# Substitutions in a minibinder against a lipocalin-domain protein

Target, a lipocalin/cytosolic fatty-acid binding domain-containing protein from Prymnesiophyceae: MIARKIEPLKCMGNWFVQVAIPTPFDRGAHNGLEQYSWDEEEQRVKVKYTFSSGSFEAKPTVVYQKGRVAPGSEDGTLWQVKPWLKLCYLPVWLSYVIIDVDEAYSHMVCSSPKTSGAGAWMYIMTREPVVDDALLEPLKQAAAAAGWDLSKAERVPQQQRSVPPP

Starting binder, 75 residues: DEEEEEEDAKEVVEQLKAQGLQLSKEDIMKFVARQSKAYKKLGQDSDYLVKEILRKVLGYDDEEIEEALKELYSQ

Predicted structure:
């Protein structure tokens, strides 16, 4: 696993999803994009996740969440998130684990691990939308070493585009 | 309108099911209560949404739904 302390502020910005073991909610996502920004007042992460289901032309779905480094996470790898659904947040903090991130914070493997015997999802993400697939192989191995079944993973199609920082 | 209400409920139900491995029955009921309160603040009716969550996420039958609604609206 990661042998250093993770700096949450360096995780802020755009993250283009390249490989996913998705929930049924976002299976077949195109242009998956996680945007993290820091809320100074609340001392929390603001999450905006955007994707188009089934094709690049589908109307984008947007999911908002709030996040935090979980209490007791000494190395900063364990976070918690709450999705906003209609008029309120879910009343429980859901697990978010950083499995791997490089020293430049240029690519990351994250997941919501199993909580009753089954994991919820796993993402491999990069700062740029189009990357060499060779970059992704070590990241897939990191996910597999953490127990994720890569035969269930799908490649998330990405169009080259410029997205402003959140 | 009725079509928009059905689409909203479907979206919420699907997102709750996606998180179902991490959500207890108690968590779902807390969410339902919070949604109902938020709708009431806006002067809007949450019955359709609540019923769909109870039926499709928790598996309640009609009698269980009616009982749950009575509890939700008692203060």
């Amino acid at each position: 696993m990661i042998a250093r302390k993770i700096e949450p502020l360096k995780c802020m910005g755009n993250w283009f999803v390249q490989v996913a073991i998705p929930t049924p909610f976002d299976r077949g996502a195109h242009n998956g994009l996680e945007q993290y920004s820091w809320d100074e007042e609340e001392q929390r992460v603001k999450v905006k996740y955007t994707f188009s289901s089934g094709s690049f032309e589908a109307k984008p779905t947007v999911v908002y969440q709030k996040g935090r480094v979980a209490p007791g996470s000494e190395d900063g790898t364990l976070w918690q998130v709450k999705p906003w659904l209609k008029l309120c947040y879910l009343p429980v903090w859901l697990s978010y684990v950083i499995i791997d991130v490089d020293e430049a914070y240029s690519h990351m493997v994250c997941s919501s691990p199993k909580t009753s015997g089954a994991g919820a999802w796993m993402y491999i993400m990069t700062r740029e939308p189009v990357v060499d697939d060779a970059l992704l192989e070590p990241l897939k191995q990191a996910a597999a070493a953490a127990g994720w079944d890569l035969s269930k993973a799908e490649r998330v199609p990405q169009q080259q585009r410029s997205v402003p920082p959140p | 309108d009725e079509e928009e209400e059905e689409e909203d409920a479907k979206e919420v139900v699907e997102q709750l099911k996606a998180q179902g491995l991490q959500l207890s029955k108690e968590d779902i009921m807390k969410f339902v209560a919070r949604q109902s309160k938020a709708y009431k603040k806006l002067g809007q009716d949450s019955d359709y949404l609540v019923k769909e969550i109870l039926r499709k996420v928790l598996g309640y039958d009609d009698e269980e739904i009616e009982e749950a609604l009575k509890e939700l609206y008692s203060q």

The site centers on a largely hydrophobic target loop running from L85 to V92, with L94, S95, T23, F25 and the loop around S116 nearby. The binder meets it with helices 1 and 2 and the loop between them. All structures and binding effects described here are computed, not measured.

Each variant is compared with the parent, the best design up to that point.

## Variant 1

Q: True or false: V12A is predicted to boost affinity for the target.

A: False; predicted affinity stays about level. In helix 1, valine rests against target K86, and alanine touches both K86 and L85. Nearby contacts are gained and lost, suggesting that valine's extra bulk matters little. The parent is unchanged.

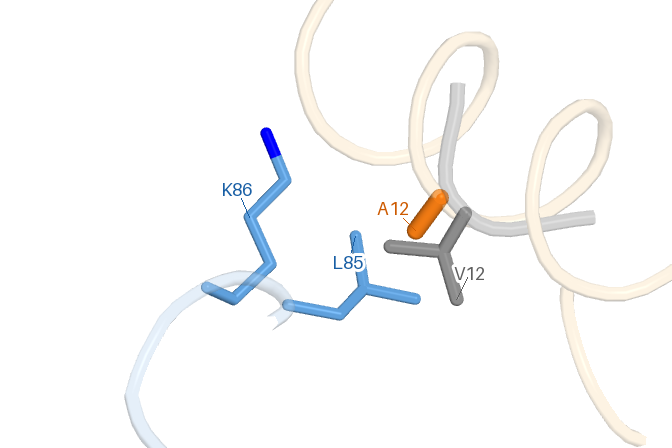
V12A beside target L85 and K86, with the old side chain gray, the new one orange and target residues blue. Here and below, any dashes link polar atoms that lie close in one sampled model; some don't hold up in repeat predictions, and the text doesn't count them.

## Variant 2

Q: What is the predicted verdict on F31H: tighter, looser or the same binding?

A: Looser. Binder F31, in helix 2, lies against target L85, C88, L90 and P91. With histidine, the binder cannot be placed reliably. A smaller, more polar ring probably suits this oily patch poorly, and F31 stays.

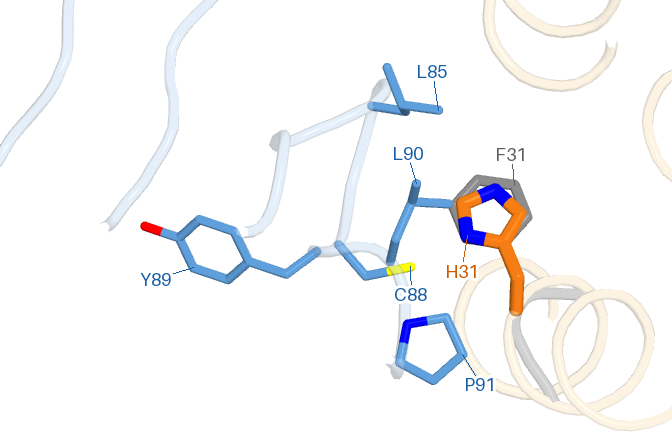
F31H laid onto the parent's pose, with target L85, C88, Y89, L90 and P91.

## Variant 3

Q: Is Y39L expected to increase affinity?

A: No; a decrease is expected. The helix 2 tyrosine covers target L87, and leucine leaves the binding mode uncertain. A flat ring may fit here better than a branched chain. The substitution is dropped.

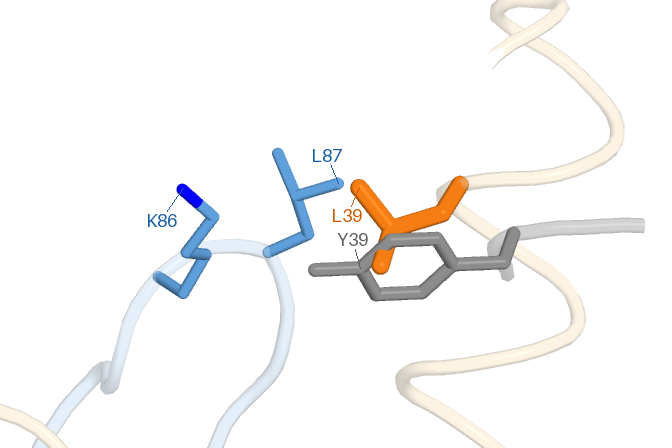
Y39L near target K86 and L87.

## Variant 4

Q: True or false: L16R would raise predicted affinity.

A: False; it goes down. Binder L16, in helix 1, makes a hydrophobic contact with target L85. The arginine variant has no dependable placement, plausibly because a charge is costly to bury there. L16 remains.

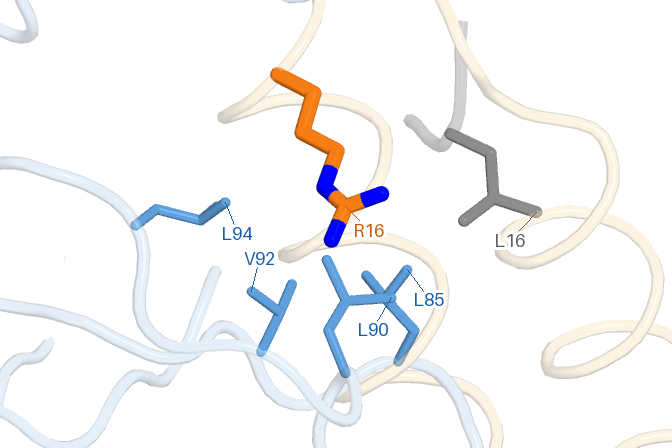
L16R laid onto the parent's pose, with target L85, L90, V92 and L94.

## Variant 5

Q: Does the modelled binding become tighter, looser or stay the same with K30E+D45S?

A: Tighter. Position 30, in helix 2, touches target P91 as either lysine or glutamate. Position 45, in a binder loop, has no lasting target contact either way. The contacts do not explain the gain, and neither substitution can be credited alone. Both enter the parent.

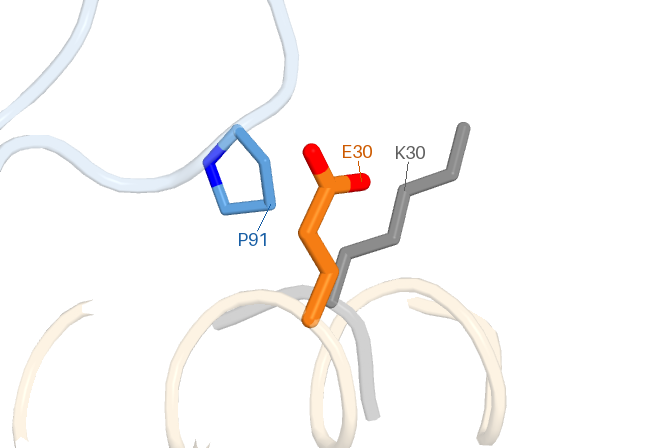
K30E beside target P91.

## Variant 6

Q: Should we expect higher affinity from Y39H?

A: Yes, an increase is expected. Histidine keeps the contact with target L87. Binder Q35 gains contact with target K86 but loses its hydrogen bond to the L87 backbone, while binder Q19 and Q22 lose their links to target L90 and S116, respectively. These shifts do not explain the gain, though success with histidine and failure with leucine fit a preference for a ring. H39 is carried forward.

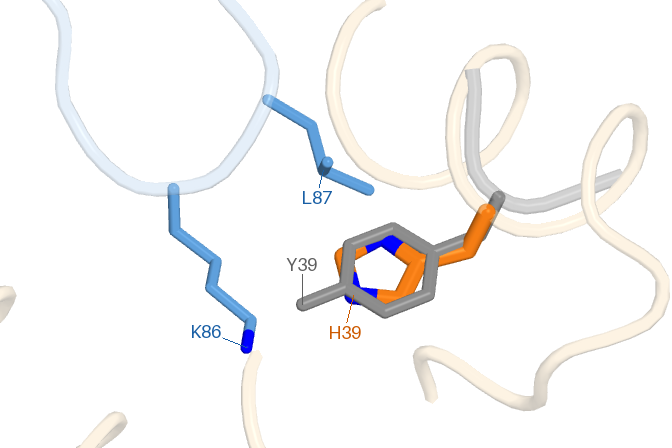
Y39H near target K86 and L87.

## Variant 7

Q: True or false: E11H+E30F is predicted to strengthen binding.

A: False; predicted affinity falls sharply. Binder E11, in helix 1, has no persistent target contact, while E30 touches target P91. The variant's position on the target is unresolved. A bulky ring at 30 might disturb the fit, but either substitution could be responsible. Neither is kept.

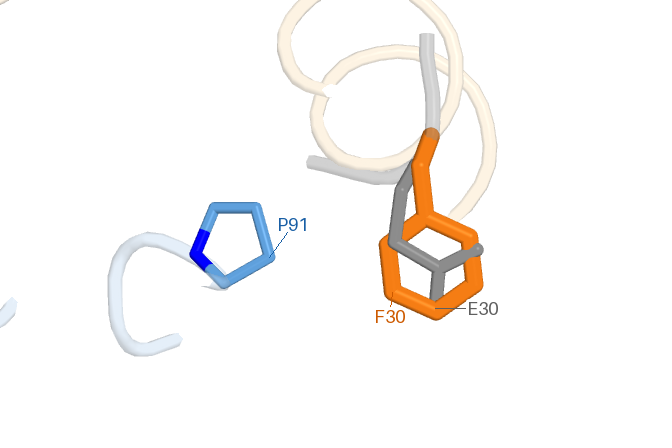
E30F beside target P91.

## Variant 8

Q: Tighter, looser or the same: what is predicted for L16H+E30N?

A: Much looser. In the parent, binder L16 nestles against target L85 and L90, and E30 against P91. No trustworthy arrangement emerges for the variant. As with L16R, a polar group replaces leucine on a hydrophobic surface, although E30N may share the blame. Both are discarded.

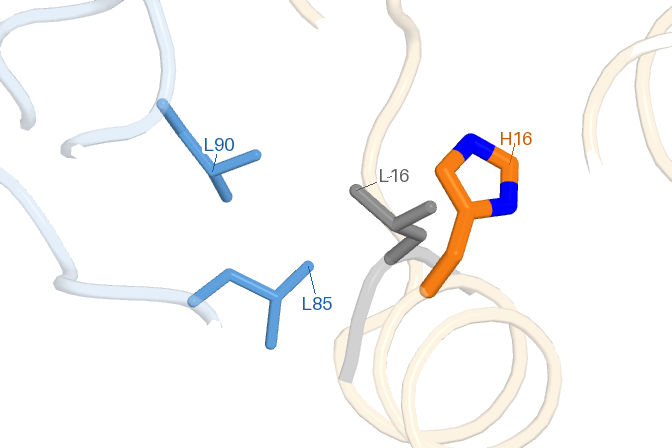
L16H beside target L85 and L90.

## Variant 9

Q: Is L21D expected to improve affinity?

A: Yes, an improvement is expected. In the loop between helices 1 and 2, leucine touches target A118. Aspartate instead sits against target S116 and forms a backbone-to-backbone hydrogen bond with it. Since that bond does not use the side chain, aspartate may help by letting the loop settle closer. D21 joins the parent.

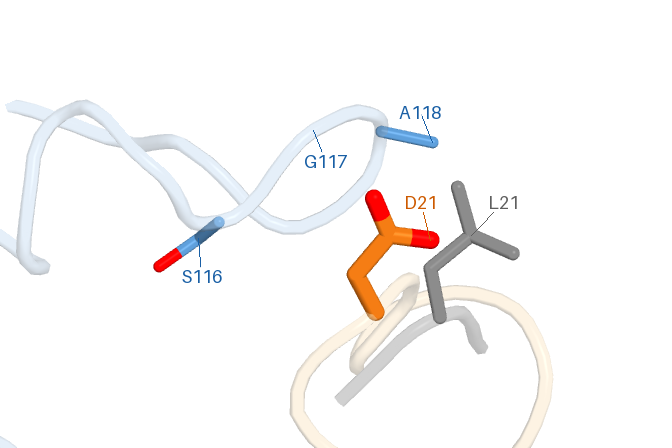
L21D near target S116, G117 and A118.

## Variant 10

Q: True or false: D27N would lift predicted affinity.

A: True, it goes up. Both residues lean on target V92 from helix 2, so the contacts alone offer no explanation. Asparagine is about the size of aspartate but neutral, which may be easier to accommodate beside valine. N27 is retained.

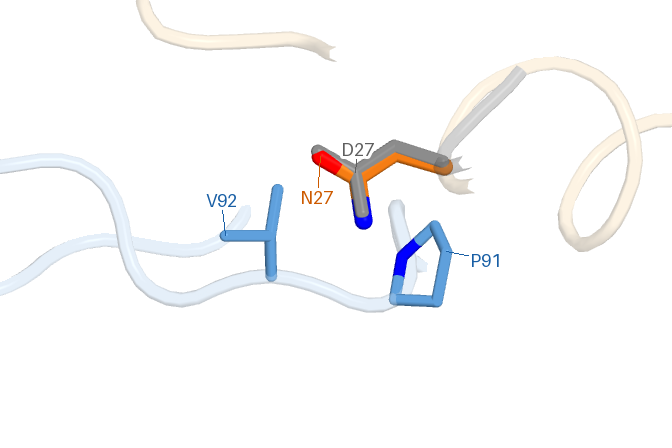
D27N beside target P91 and V92.

## Variant 11

Q: What is the predicted verdict on A38W: tighter, looser or the same?

A: Far looser. Both alanine and tryptophan touch target L87 from helix 2. With tryptophan, binder N27 loses target V92, F31 loses P91, and Q22 loses its bond to the S95 backbone. New contacts, including hydrogen bonds to target S112 and S116, evidently do not compensate. The large ring may lever the helix out of place, and A38 stays.

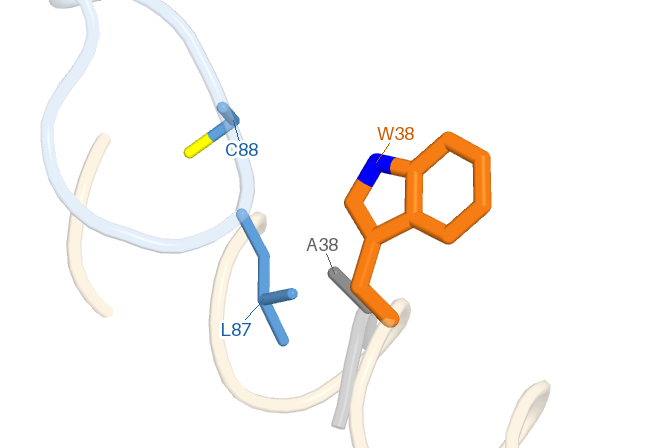
A38W beside target L87 and C88.

## Variant 12

Q: Is an increase in affinity expected from Q19M?

A: No; a decrease is expected. The helix 1 glutamine touches target L94, while methionine also reaches P83 and L90, and further contacts appear elsewhere. The added contacts leave the decline unexplained, showing that more contact need not mean a better design. Q19 remains.

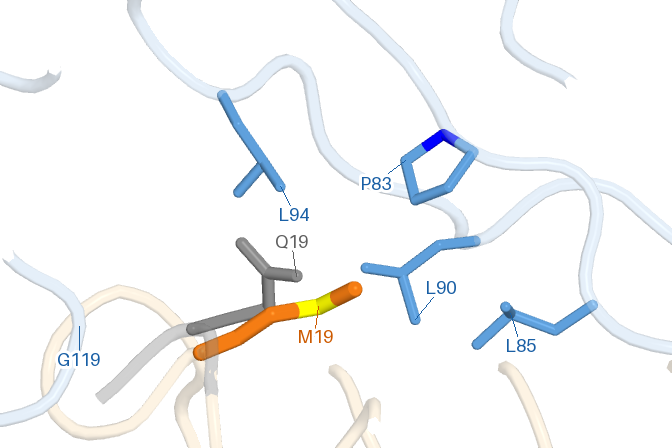
Q19M among target P83, L85, L90, L94 and G119.

## Variant 13

Q: True or false: R34F+H39L is predicted to boost affinity.

A: False; predicted affinity drops steeply. In helix 2, R34 lies along target C88 and P91, and H39 against L87. The variant has no reliable docking position. Leucine at 39 was already unfavorable in variant 3, so the effect of F34 itself is unknown. The parent stands.

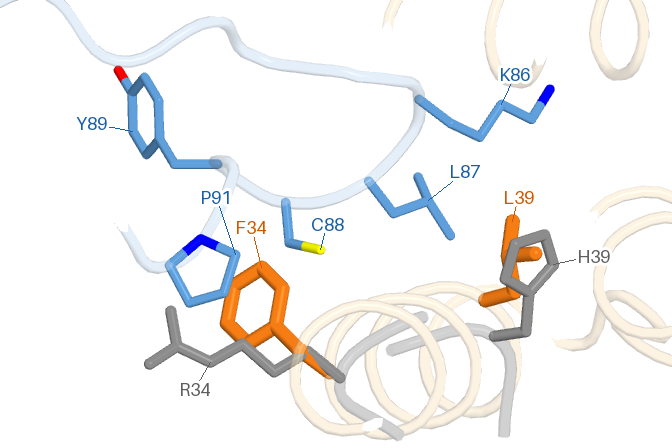
R34F+H39L laid onto the parent's pose, with target K86, L87, C88, Y89 and P91.

## Variant 14

Q: Is binding predicted to be tighter, looser or the same with E11N+R34M?

A: Tighter. Binder E11 only grazes target F25, and asparagine brushes F25 and T61. Methionine keeps arginine's contacts with target C88 and P91 without its charge, which in the starting design lay near the likewise positive target K82. Binder D21 and Q22 regain hydrogen bonds to target S116, while binder D8 loses some packing against K86. Removing arginine's charge may help, but the two substitutions cannot be separated. Both are adopted.

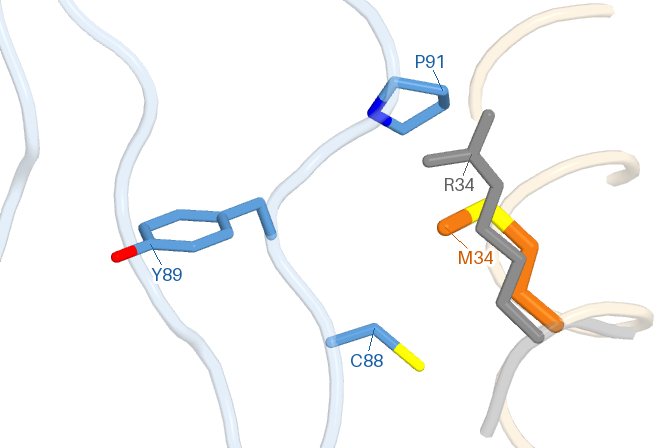
R34M beside target C88, Y89 and P91.

## Variant 15

Q: Is Q22S+F31H expected to increase affinity?

A: No; a large decrease is expected. Binder Q22 reaches from its loop to target L94 and P113 and hydrogen-bonds to S116 and the S95 backbone. The shorter serine holds none of these, and binder D21 also lets go of S116. Histidine at 31 keeps target L85 and C88 and adds L87, but loses L90 and P91. F31H was unfavorable alone, so serine's share is uncertain. Neither is kept.

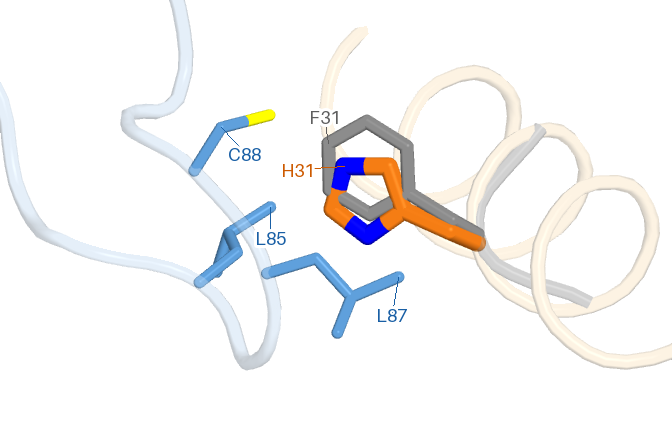
F31H with the parent laid onto the new pose, beside target L85, L87 and C88.

## Variant 16

Q: True or false: K56N would raise predicted affinity.

A: False; it stays about level. This helix 3 position has no sustained target contact with either residue. Binder Q22 loses its hydrogen bond to target S116, with little apparent cost. The parent is unchanged.

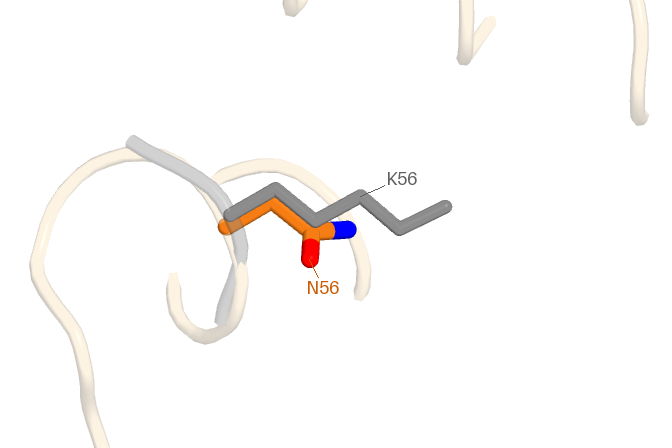
K56N, with no target residue close enough to be drawn.

## The best design

Variant 14 is the best overall, carrying E11N+L21D+D27N+K30E+R34M+Y39H+D45S. It is predicted to bind far better than the starting design, and its interface is modelled with confidence.

Final binder: DEEEEEEDAKNVVEQLKAQGDQLSKENIMEFVAMQSKAHKKLGQSSDYLVKEILRKVLGYDDEEIEEALKELYSQ

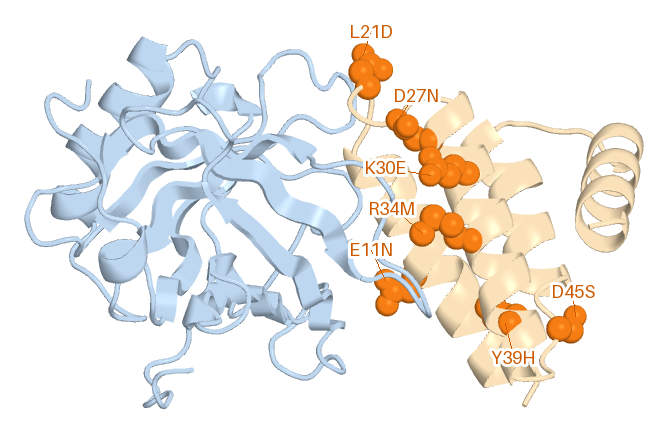
The final complex, with the target pale blue, the binder pale orange and side chains that differ from the start as orange spheres.

## What this target wants

The predictions favor hydrophobic cover for the target's L85–V92 loop, with binder L16 against L85 and L90, and F31 across L85, C88, L90 and P91. Around target L87, they favor a small residue at binder position 38 and a ring at 39, preferably histidine. Neutral N27 suits target V92, and M34 fits along C88 and P91, though it was only tested alongside another substitution.

Polar contacts frame this core in the final model. Binder D21 and Q22 hydrogen-bond to target S116, Q22 also to the S95 backbone, and Q35 to the L85 backbone, while binder D8 forms a salt bridge with target K86.

The predictions argue against polar or charged replacements at binder positions 16 and 31, tryptophan at 38, leucine at 39 and methionine at 19. Shortening Q22 or placing phenylalanine at 30 or 34 calls for caution, although each fared badly only as part of a pair.